# Mutating an antibody Fv against a Pseudomonas helix-turn-helix transcriptional regulator

Target: MSAVEATPITGTQVNFLRIAKVREITGMGTTFIYTEMAAGRFPRQRKIGRRAVAWREDEVRAWQAEKEAAANQEA

Starting Fv, numbered sequentially along each chain: VH: EVQLVESGGGLVQPGGSLRLSCAASGFTSSFGSVHWVRQAPGKGLEWVASIYRVSGSTSYADSVKGRFTISADTSKNTAYLQMNSLRAEDTAVYYCARIPETSSLDESPLGFDYWGQGTLVTVSS VL: DIQMTQSPSSLSASVGDRVTITCRASQSDDINISAWYQQKPGKAPKLLIYSTTTLQSGVPSRFSGSRSGTDFTLTISSLQPEDFATYYCQQFSPSPTFTFGQGTKVELK

This is the structural model for those sequences.
């Protein structure tokens, strides 16, 4: 019998990033981020409060990884 | 060549339903988004609904919210607009359109670069 | 929601004229980005300008787009016979919605 975990515990915190941190992480400006989001090429915002929106960090990091991989293929 | 072809238009009574289809061909991958834009006879363009195929996110104009549902079938490379509780003011030519599916860190295109030919929906007694 | 007020609703011009069409967004958002479309009778719209100032491939260089604050402008530097058509501006909001102007019909004087 394999000792593989059958029921993973999702104790990892989902981090939310506001626009300032998204800009810092991605190196992209506000206009680019919102343009790509409206076009469906960037992760959508999530509502985290009545008037607060943010992005999931895991989704932003996945987007970065995808862009980094695409750039390496064209190099 | 890239093509978008709408179908499913026709004559329907008020309160009725229709389902429009937007079939895409010539794309190298599944199109990333589909947008429905309508034009009433002699009037301007009105955005109706959008679907982003990767995320599954949808967006609707206030005028159709709760009555229209946009969906997609990636296996058929086709998007759909289910129109319920139709009203006379929904009479229009319905176009499907797309936004460029790719971008770069240097270029972020946002505009409907391909349109279908349109399909006419007439809501009349 | 952002409203776009397009002006003029129509204009008469001669071949060779400089034509200017303006759209004003109702709100000054950080993300005021527009596109411009040409539509001829019985045809689907054709993209001319995207991302406010960028010329779509295959569109003649006499077309240009610009922005000043909430005002977005399409300019045709020297009107040609094939440019008689109706023009629409479009803007998006971040959530995303897409709003068209009411249109400007450019007619032969």
């Amino acid at each position: 019998m394999s000792a593989v975990e059958a029921t993973p515990i999702t104790g990892t915190q989902v981090n939310f990033l506001r626009i300032a941190k998204v800009r810092e992480i991605t190196g992209m400006g506000t206009t680019f981020i919102y343009t790509e989001m409206a076009a469906g090429r960037f992760p959508r915002q999530r509502k985290i409060g009545r008037r607060a929106v943010a992005w999931r960090e895991d989704e932003v990091r996945a987007w970065q990884a995808e862009k980094e991989a695409a750039a390496n293929q064209e190099a | 060549e890239v093509q978008l072809v709408e179908s499913g238009g026709g004559l329907v009574q008020p309160g009725g339903s229709l389902r429009l289809s937007c079939a895409a061909s010539g794309f190298t991958s599944s199109f990333g988004s589909v947008h429905w834009v309508r034009q009433a006879p002699g009037k301007g363009l009105e955005w109706v609904a959008s679907i982003y195929r990767v995320s599954g996110s949808t967006s609707y104009a206030d005028s159709v919210k709760g009555r229209f549902t946009i969906s997609a079938d990636t296996s058929k490379n086709t998007a759909y607009l289910q129109m319920n509780s139709l009203r006379a003011e929904d009479t229009a030519v319905y176009y499907c359109a797309r936004i460029p599916e790719t971008s770069s860190l240097d270029e972020s295109p946002l505009g409907f670069d391909y349109w279908g030919q349109g399909t006419l929906v007439t809501v009349s007694s | 929601d952002i409203q776009m007020t397009q002006s003029p609703s129509s204009l008469s011009a001669s071949v060779g004229d400089r034509v200017t069409i303006t759209c004003r967004a109702s709100q000054s958002d950080d993300i005021n980005i527009s596109a411009w479309y040409q539509q001829k009778p019985g045809k689907a719209p054709k993209l001319l300008i995207y991302s406010t100032t960028t010329l779509q491939s295959g569109v003649p260089s006499r077309f240009s787009g610009s922005r000043s604050g909430t005002d977005f402008t399409l300019t045709i530097s020297s009107l040609q016979p094939e440019d008689f058509a109706t023009y629409y501006c479009q803007q998006f909001s971040p959530s995303p919605t897409f709003t068209f102007g009411q249109g400007t019909k450019v007619e032969l004087k």

All structures and binding changes here are computational predictions, not experimental observations.

## Heavy S57I + L110Y

With heavy S57I + L110Y, the binder likely ranks below the starting design in predicted binding. Heavy Ser57 in CDR-H2 hydrogen-bonds to target Arg44, while heavy Leu110 in CDR-H3 rests on target Thr35, Ala38 and Ala39. Isoleucine lacks the hydroxyl, and tyrosine may crowd that helix face, but the mutant has no reliable pose to check.

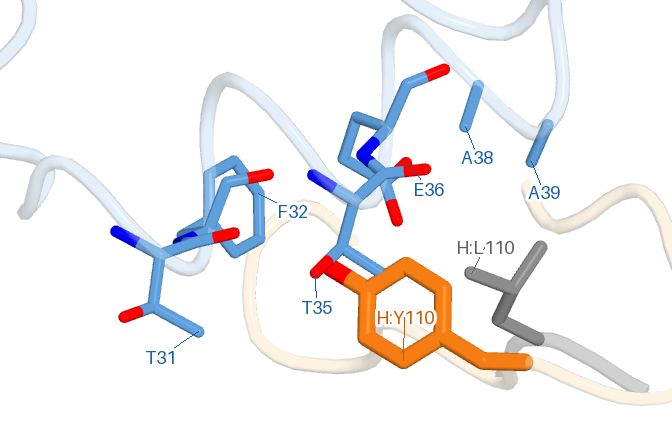
Heavy L110Y overlaid on the earlier pose near target Thr35, Ala38 and Ala39, with the old side chain gray, the new one orange and target residues blue. Throughout, dashed lines are the polar contacts of just the one model drawn; the discussion ignores those that don't recur across predictions.

## Heavy P100A + S104T + S108Q

Heavy P100A + S104T + S108Q is predicted to be detrimental to binding. In CDR-H3, the Pro100 backbone bonds to target Arg41, Ser104 grazes target Phe32, and Ser108 lies against target Phe32, Thr35 and Glu36, hydrogen-bonding to the glutamate. Glutamine may be too long for that site, though the mutant's placement is uncertain.

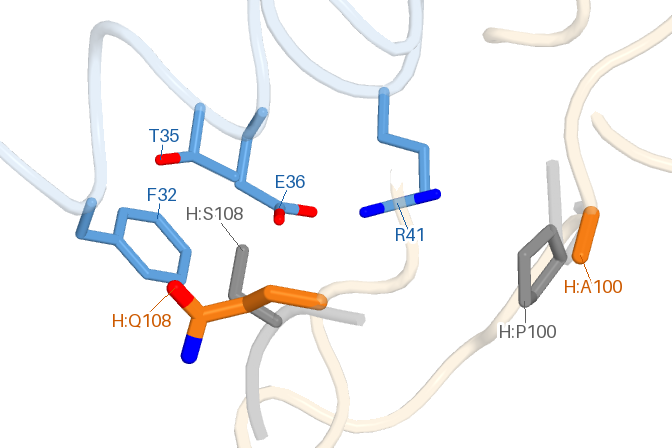
Heavy S108Q and P100A with target Phe32, Thr35, Glu36 and Arg41.

## Heavy S57V

In the model, the heavy S57V mutant seems to bind about as strongly as the starting design, which stays in place. Valine gives up the hydrogen bond to target Arg44 but still packs against it, suggesting that this bond is dispensable.

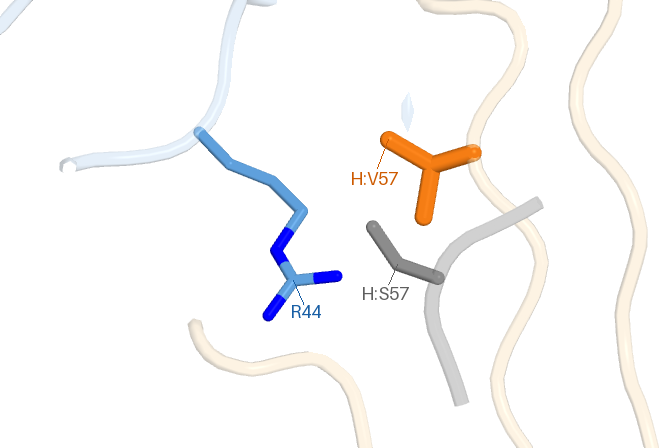
Heavy S57V beside target Arg44.

## Heavy S57P + P100L + light F92I

With heavy S57P + P100L + light F92I, predicted binding falls below the starting design's, and no dependable pose emerges. The heavy positions originally touch target Arg44 and Arg41, and light Phe92 in CDR-L3 covers target Thr35 and Ala38. Adding one proline and removing another could reshape both heavy loops.

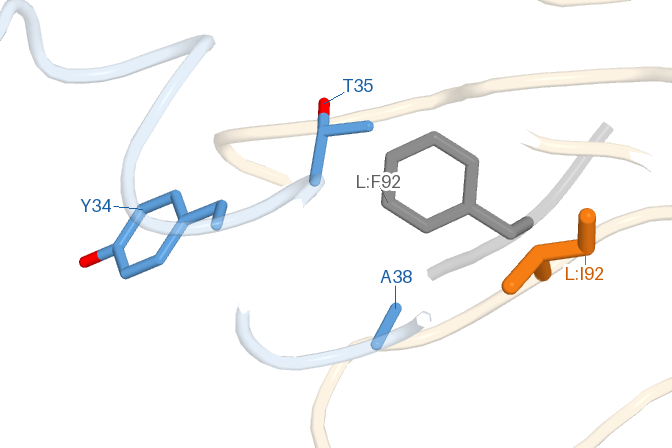
Light F92I near target Tyr34, Thr35 and Ala38.

## Heavy I99W

Heavy I99W is predicted to be detrimental to binding. Ile99, at the base of CDR-H3, sits against target Ala39. The mutant cannot be placed reliably, but a plausible reading is that the large indole does not fit there.

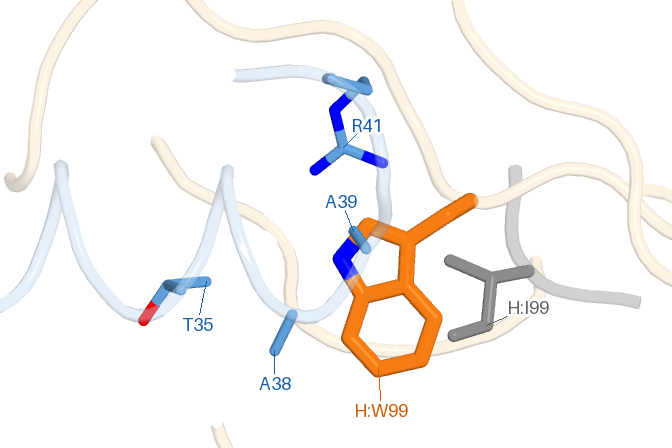
Heavy I99W near target Thr35, Ala38, Ala39 and Arg41.

## Heavy Y52Q + S108P + light I31L

The heavy Y52Q + S108P + light I31L mutant is computed to bind about as strongly as the starting design, but in a different pose, and is not kept.

Heavy Tyr52 in CDR-H2 originally covers target Ala38 to Gly40 and bonds to the Ala38 backbone; Gln52 instead bonds to target Thr35 and Glu36. Heavy Pro108 moves to target Thr30, Thr31 and Tyr34. Light residue 31 leaves target Thr31 and Tyr34 for Arg44 and Gln45. The tie therefore says little about the original sites.

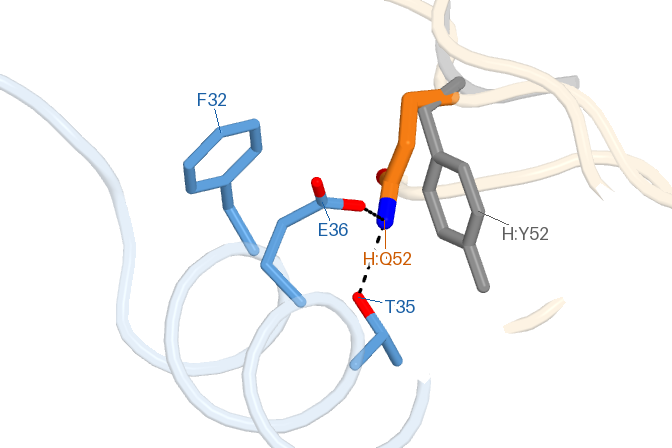
Heavy Y52Q near target Phe32, Thr35 and Glu36, with the old binder overlaid on the new pose.

## Heavy S104Y

With heavy S104Y, the binder likely ranks below the starting design in predicted binding, and its pose becomes uncertain. Ser104 only brushes target Phe32, so contacts do not explain the drop. The ring might disturb the shape of CDR-H3.

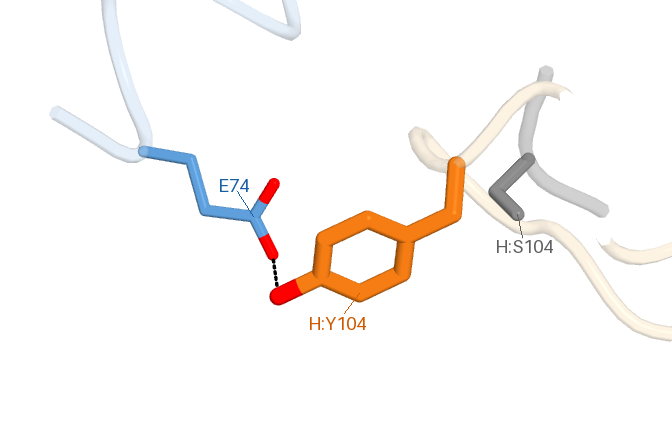
Heavy S104Y with target Glu74.

## Heavy T102I

Heavy T102I is predicted to be neutral for binding and is not adopted. Threonine and isoleucine both just skim target Arg41, so swapping a hydroxyl for hydrocarbon here apparently matters little.

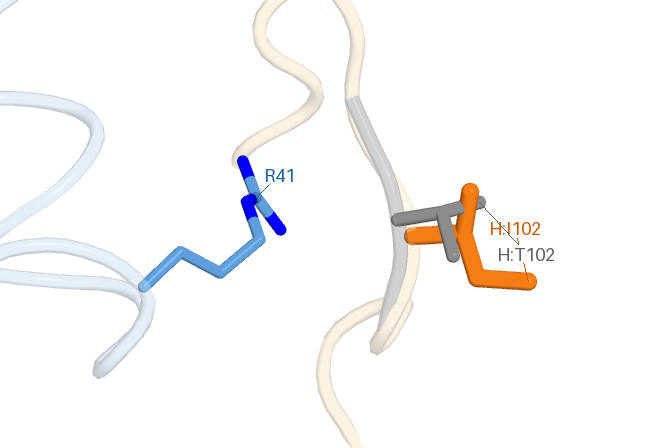
Heavy T102I beside target Arg41.

## Heavy I99P + L105Y

The heavy I99P + L105Y mutant is expected to bind less strongly than the starting design. Ile99 and Leu105 make nonpolar contacts with target Ala39 and Met28, respectively. Proline could distort the loop's base, or tyrosine could crowd its tip; the unresolved pose leaves both possible.

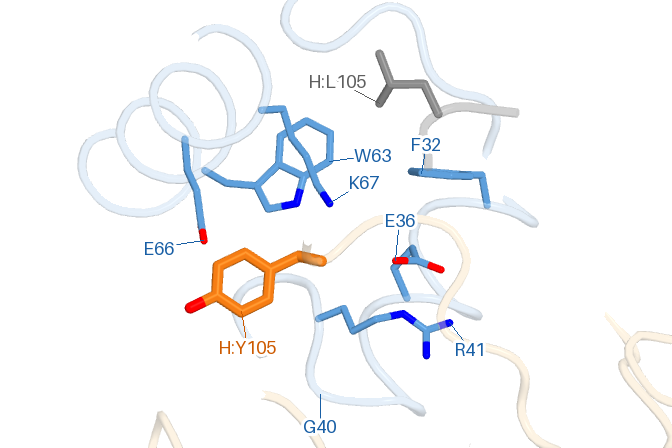
Heavy L105Y overlaid on the earlier pose near target Phe32, Glu36, Trp63 and Lys67.

## Heavy G32Y + light F92I

With heavy G32Y + light F92I, the binder ranks above the starting design in predicted binding and becomes the best design so far.

Heavy Gly32 in CDR-H1 has no stable contact, whereas Tyr32 forms a backbone-to-backbone hydrogen bond with target Gly40. Nearby, heavy Ser29 and Ser30 gain bonds to target Glu66. Light Ile92 loses the phenylalanine's contacts with target Thr35 and Ala38, and heavy Tyr52 leaves target Ala39. Replacing a flexible glycine may settle CDR-H1 against the target, though neither mutation is tested alone.

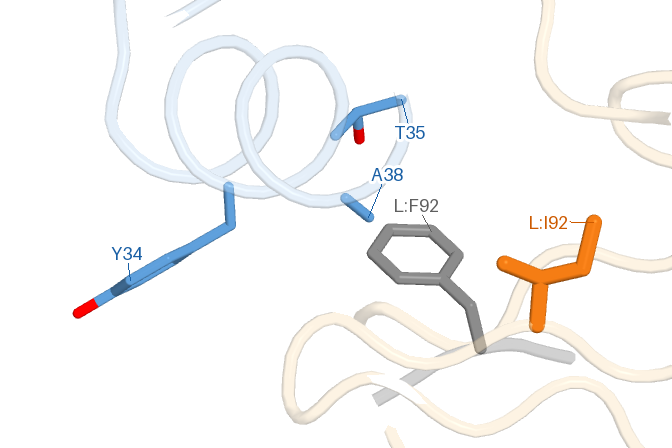
Light F92I near target Tyr34, Thr35 and Ala38.

## Heavy P100G

Heavy P100G is predicted to be beneficial for binding and is carried forward. The backbone bond to target Arg41 survives, heavy Ser108 gains packing against target Glu36, and heavy Tyr52 loses packing against target Ala38. Glycine may let CDR-H3 adopt a shape that residues with side chains disfavor. The earlier alanine and leucine mutants fit that idea, although both carried other mutations.

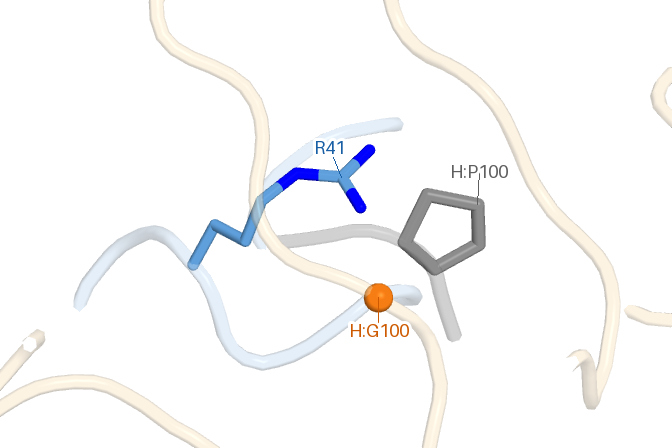
Heavy P100G beside target Arg41.

## Heavy F31I + I99V

The heavy F31I + I99V mutant is modelled as binding far less strongly than the best design so far, with no trustworthy pose. Heavy Phe31 nestles among target Arg41, Pro43, Ala62 and Trp63, a largely nonpolar site suited to an aromatic ring. Isoleucine probably fills it poorly, while valine shortens the side chain facing target Ala39.

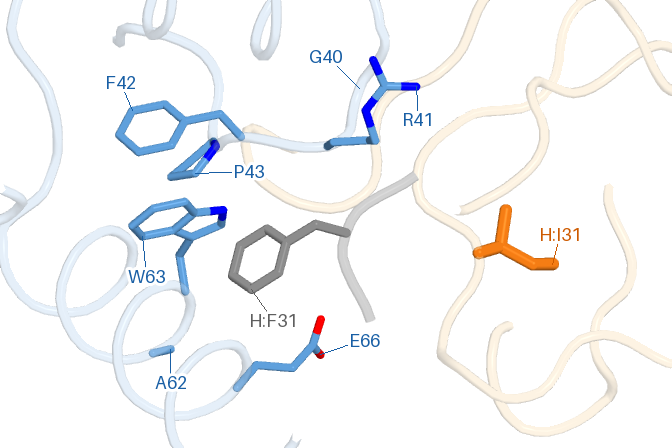
Heavy F31I overlaid on the earlier pose near target Arg41, Pro43, Ala62 and Trp63.

## Heavy S108I + light I92L

With heavy S108I + light I92L, predicted binding falls far below the best design so far, and the pose is unresolved. Light Ile92 has no lasting contact to lose, so suspicion falls on heavy position 108. Isoleucine adds bulk beside target Thr35 and cannot replace the serine hydroxyl's bond to target Glu36.

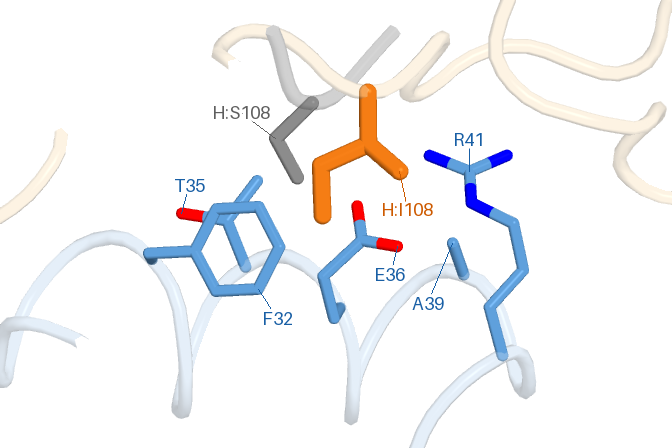
Heavy S108I overlaid on the earlier pose near target Phe32, Thr35 and Glu36.

## Heavy S30Y + F31W + V54R

Heavy S30Y + F31W + V54R is predicted to be severely detrimental to binding. Ser30 bonds to target Glu66 through both backbone and side chain, Phe31 occupies the site by target Trp63, and Val54 touches target Glu59. Arginine could in principle pair with that glutamate, but three larger residues may overfill the interface. No reliable pose is available to tell.

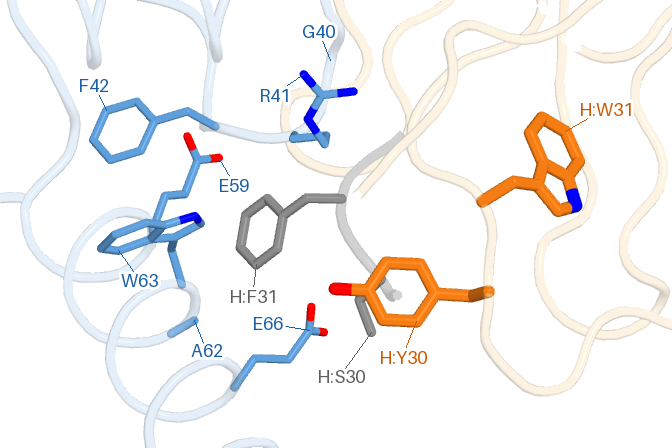
Heavy F31W and S30Y overlaid on the earlier pose near target Arg41, Trp63 and Glu66.

## Heavy S30D + Y52R + E101N

The heavy S30D + Y52R + E101N mutant is expected to bind far less strongly than the best design so far. Its placement is uncertain, but like charges may repel: Asp30 replaces a partner of target Glu66, and Arg52 replaces a ring lying on target Gly40 and Arg44. Asn101 also removes a negative charge in marginal contact with target Arg41.

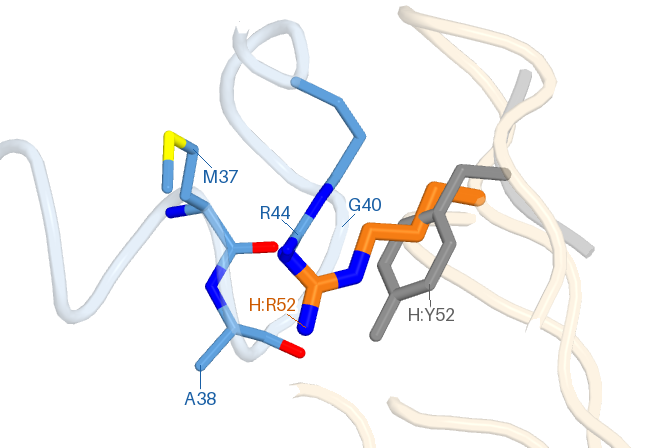
Heavy Y52R overlaid on the earlier pose near target Ala38, Gly40 and Arg44.

## Heavy S29P + light P94I

With heavy S29P + light P94I, the binder ranks far below the best design so far in predicted binding and lacks a dependable pose. Proline cannot donate the hydrogen bond that heavy Ser29 gives target Glu66, and may bend CDR-H1. Light Pro94 packs against target Tyr34 and bonds through its backbone to target Arg44, roles that isoleucine could in principle retain.

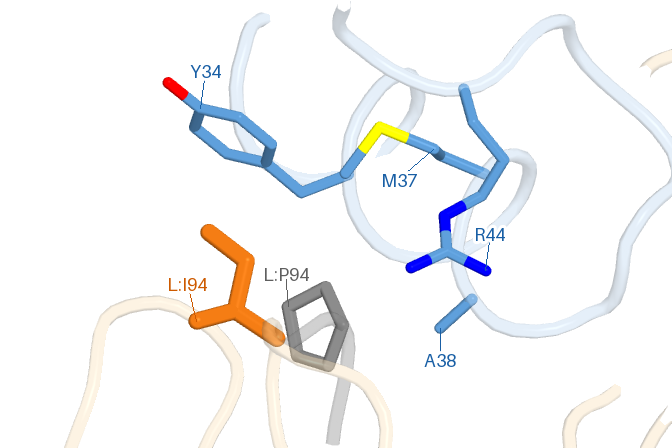
Light P94I near target Tyr34, Met37, Ala38 and Arg44.

## Heavy S57V + light I92F + P94I

Heavy S57V + light I92F + P94I is predicted to be beneficial for binding and gives the new best design so far. Heavy Val57 still packs against target Arg44, and the restored light Phe92 makes no persistent contact. Light Ile94 keeps both of the proline's interactions, which points toward heavy S29P as the previous mutant's problem.

Elsewhere, heavy Phe31 and Ser108 gain packing against target Glu66 and Phe32, respectively, and the heavy Ser55 backbone bonds to target Arg46. Hydrogen bonds from heavy Ser33, heavy Tyr52 and light Ser95 disappear. The interface seems to readjust, and no single mutation can take the credit.

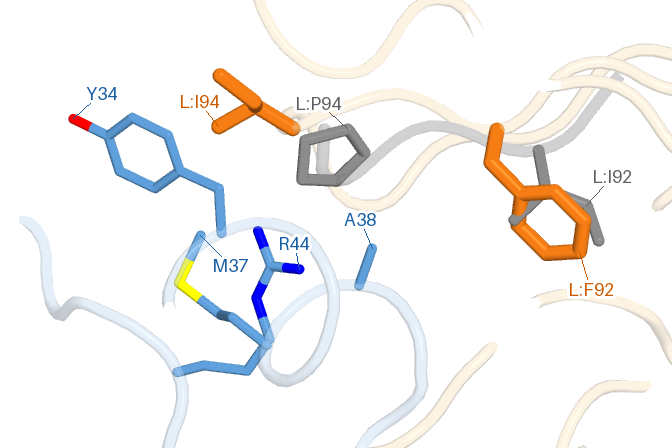
Light P94I and I92F near target Tyr34, Met37, Ala38 and Arg44.

## Heavy S29N + Y32V + light D30Y

The heavy S29N + Y32V + light D30Y mutant is computed to bind far less strongly than the best design so far. Light Tyr30 keeps the aspartate's contact with target Tyr34 and also reaches target Thr30. However, heavy Asn29 and Ser30 lose the bonds to target Glu66, heavy Val32 loses the bond to target Gly40, and heavy Phe31 leaves target Pro43. The loosening of CDR-H1 probably outweighs the light chain's added contact.

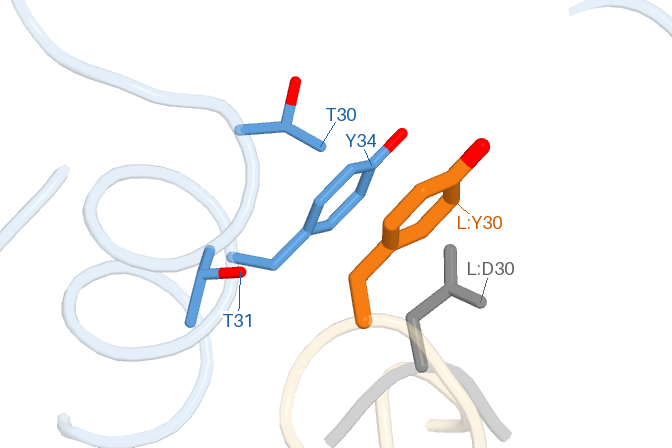
Light D30Y near target Thr30, Thr31 and Tyr34.

## What this target wants from a binder

The overall best design carries heavy G32Y + S57V + P100G + light P94I. It has a confidently modelled interface and is predicted to bind far better than the start.

Its sequence: VH: EVQLVESGGGLVQPGGSLRLSCAASGFTSSFYSVHWVRQAPGKGLEWVASIYRVSGVTSYADSVKGRFTISADTSKNTAYLQMNSLRAEDTAVYYCARIGETSSLDESPLGFDYWGQGTLVTVSS VL: DIQMTQSPSSLSASVGDRVTITCRASQSDDINISAWYQQKPGKAPKLLIYSTTTLQSGVPSRFSGSRSGTDFTLTISSLQPEDFATYYCQQFSISPTFTFGQGTKVELK

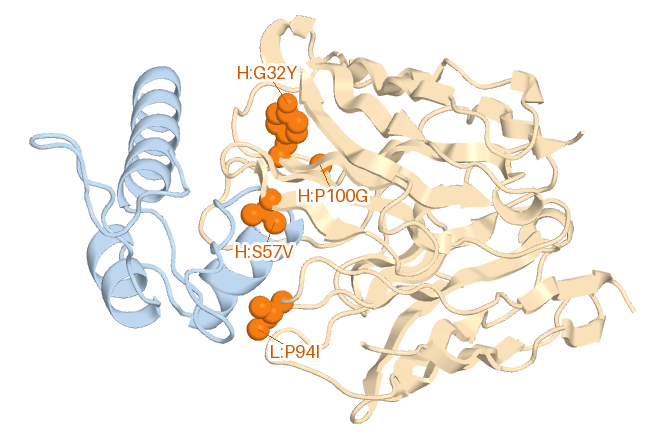
The final complex, with the target pale blue, the binder pale orange and side chains that differ from the start as orange spheres.

In CDR-H1, the predictions favor serines at heavy 29 and 30 to bond with target Glu66, phenylalanine at 31 against target Pro43 and Trp63, and tyrosine at 32, whose backbone meets target Gly40.

In CDR-H3, they favor glycine at 100, with its backbone bond to target Arg41, and a small hydroxyl at 108 for target Glu36. Medium aliphatic residues suit the nonpolar patches: heavy Ile99 and Leu110 on the helix around target Ala39, and heavy Leu105 against target Met28, Trp63 and Lys67. Heavy Tyr52 and Val57 pack against target Arg44, while light Ile94 bonds to it through the backbone and covers target Tyr34.

The predictions disfavor large rings at heavy 99 and 104, each tested alone. Combined mutants also suggest avoiding replacements in heavy 29 to 32, bulk at heavy 108, and like charges facing target Glu66 or Arg44.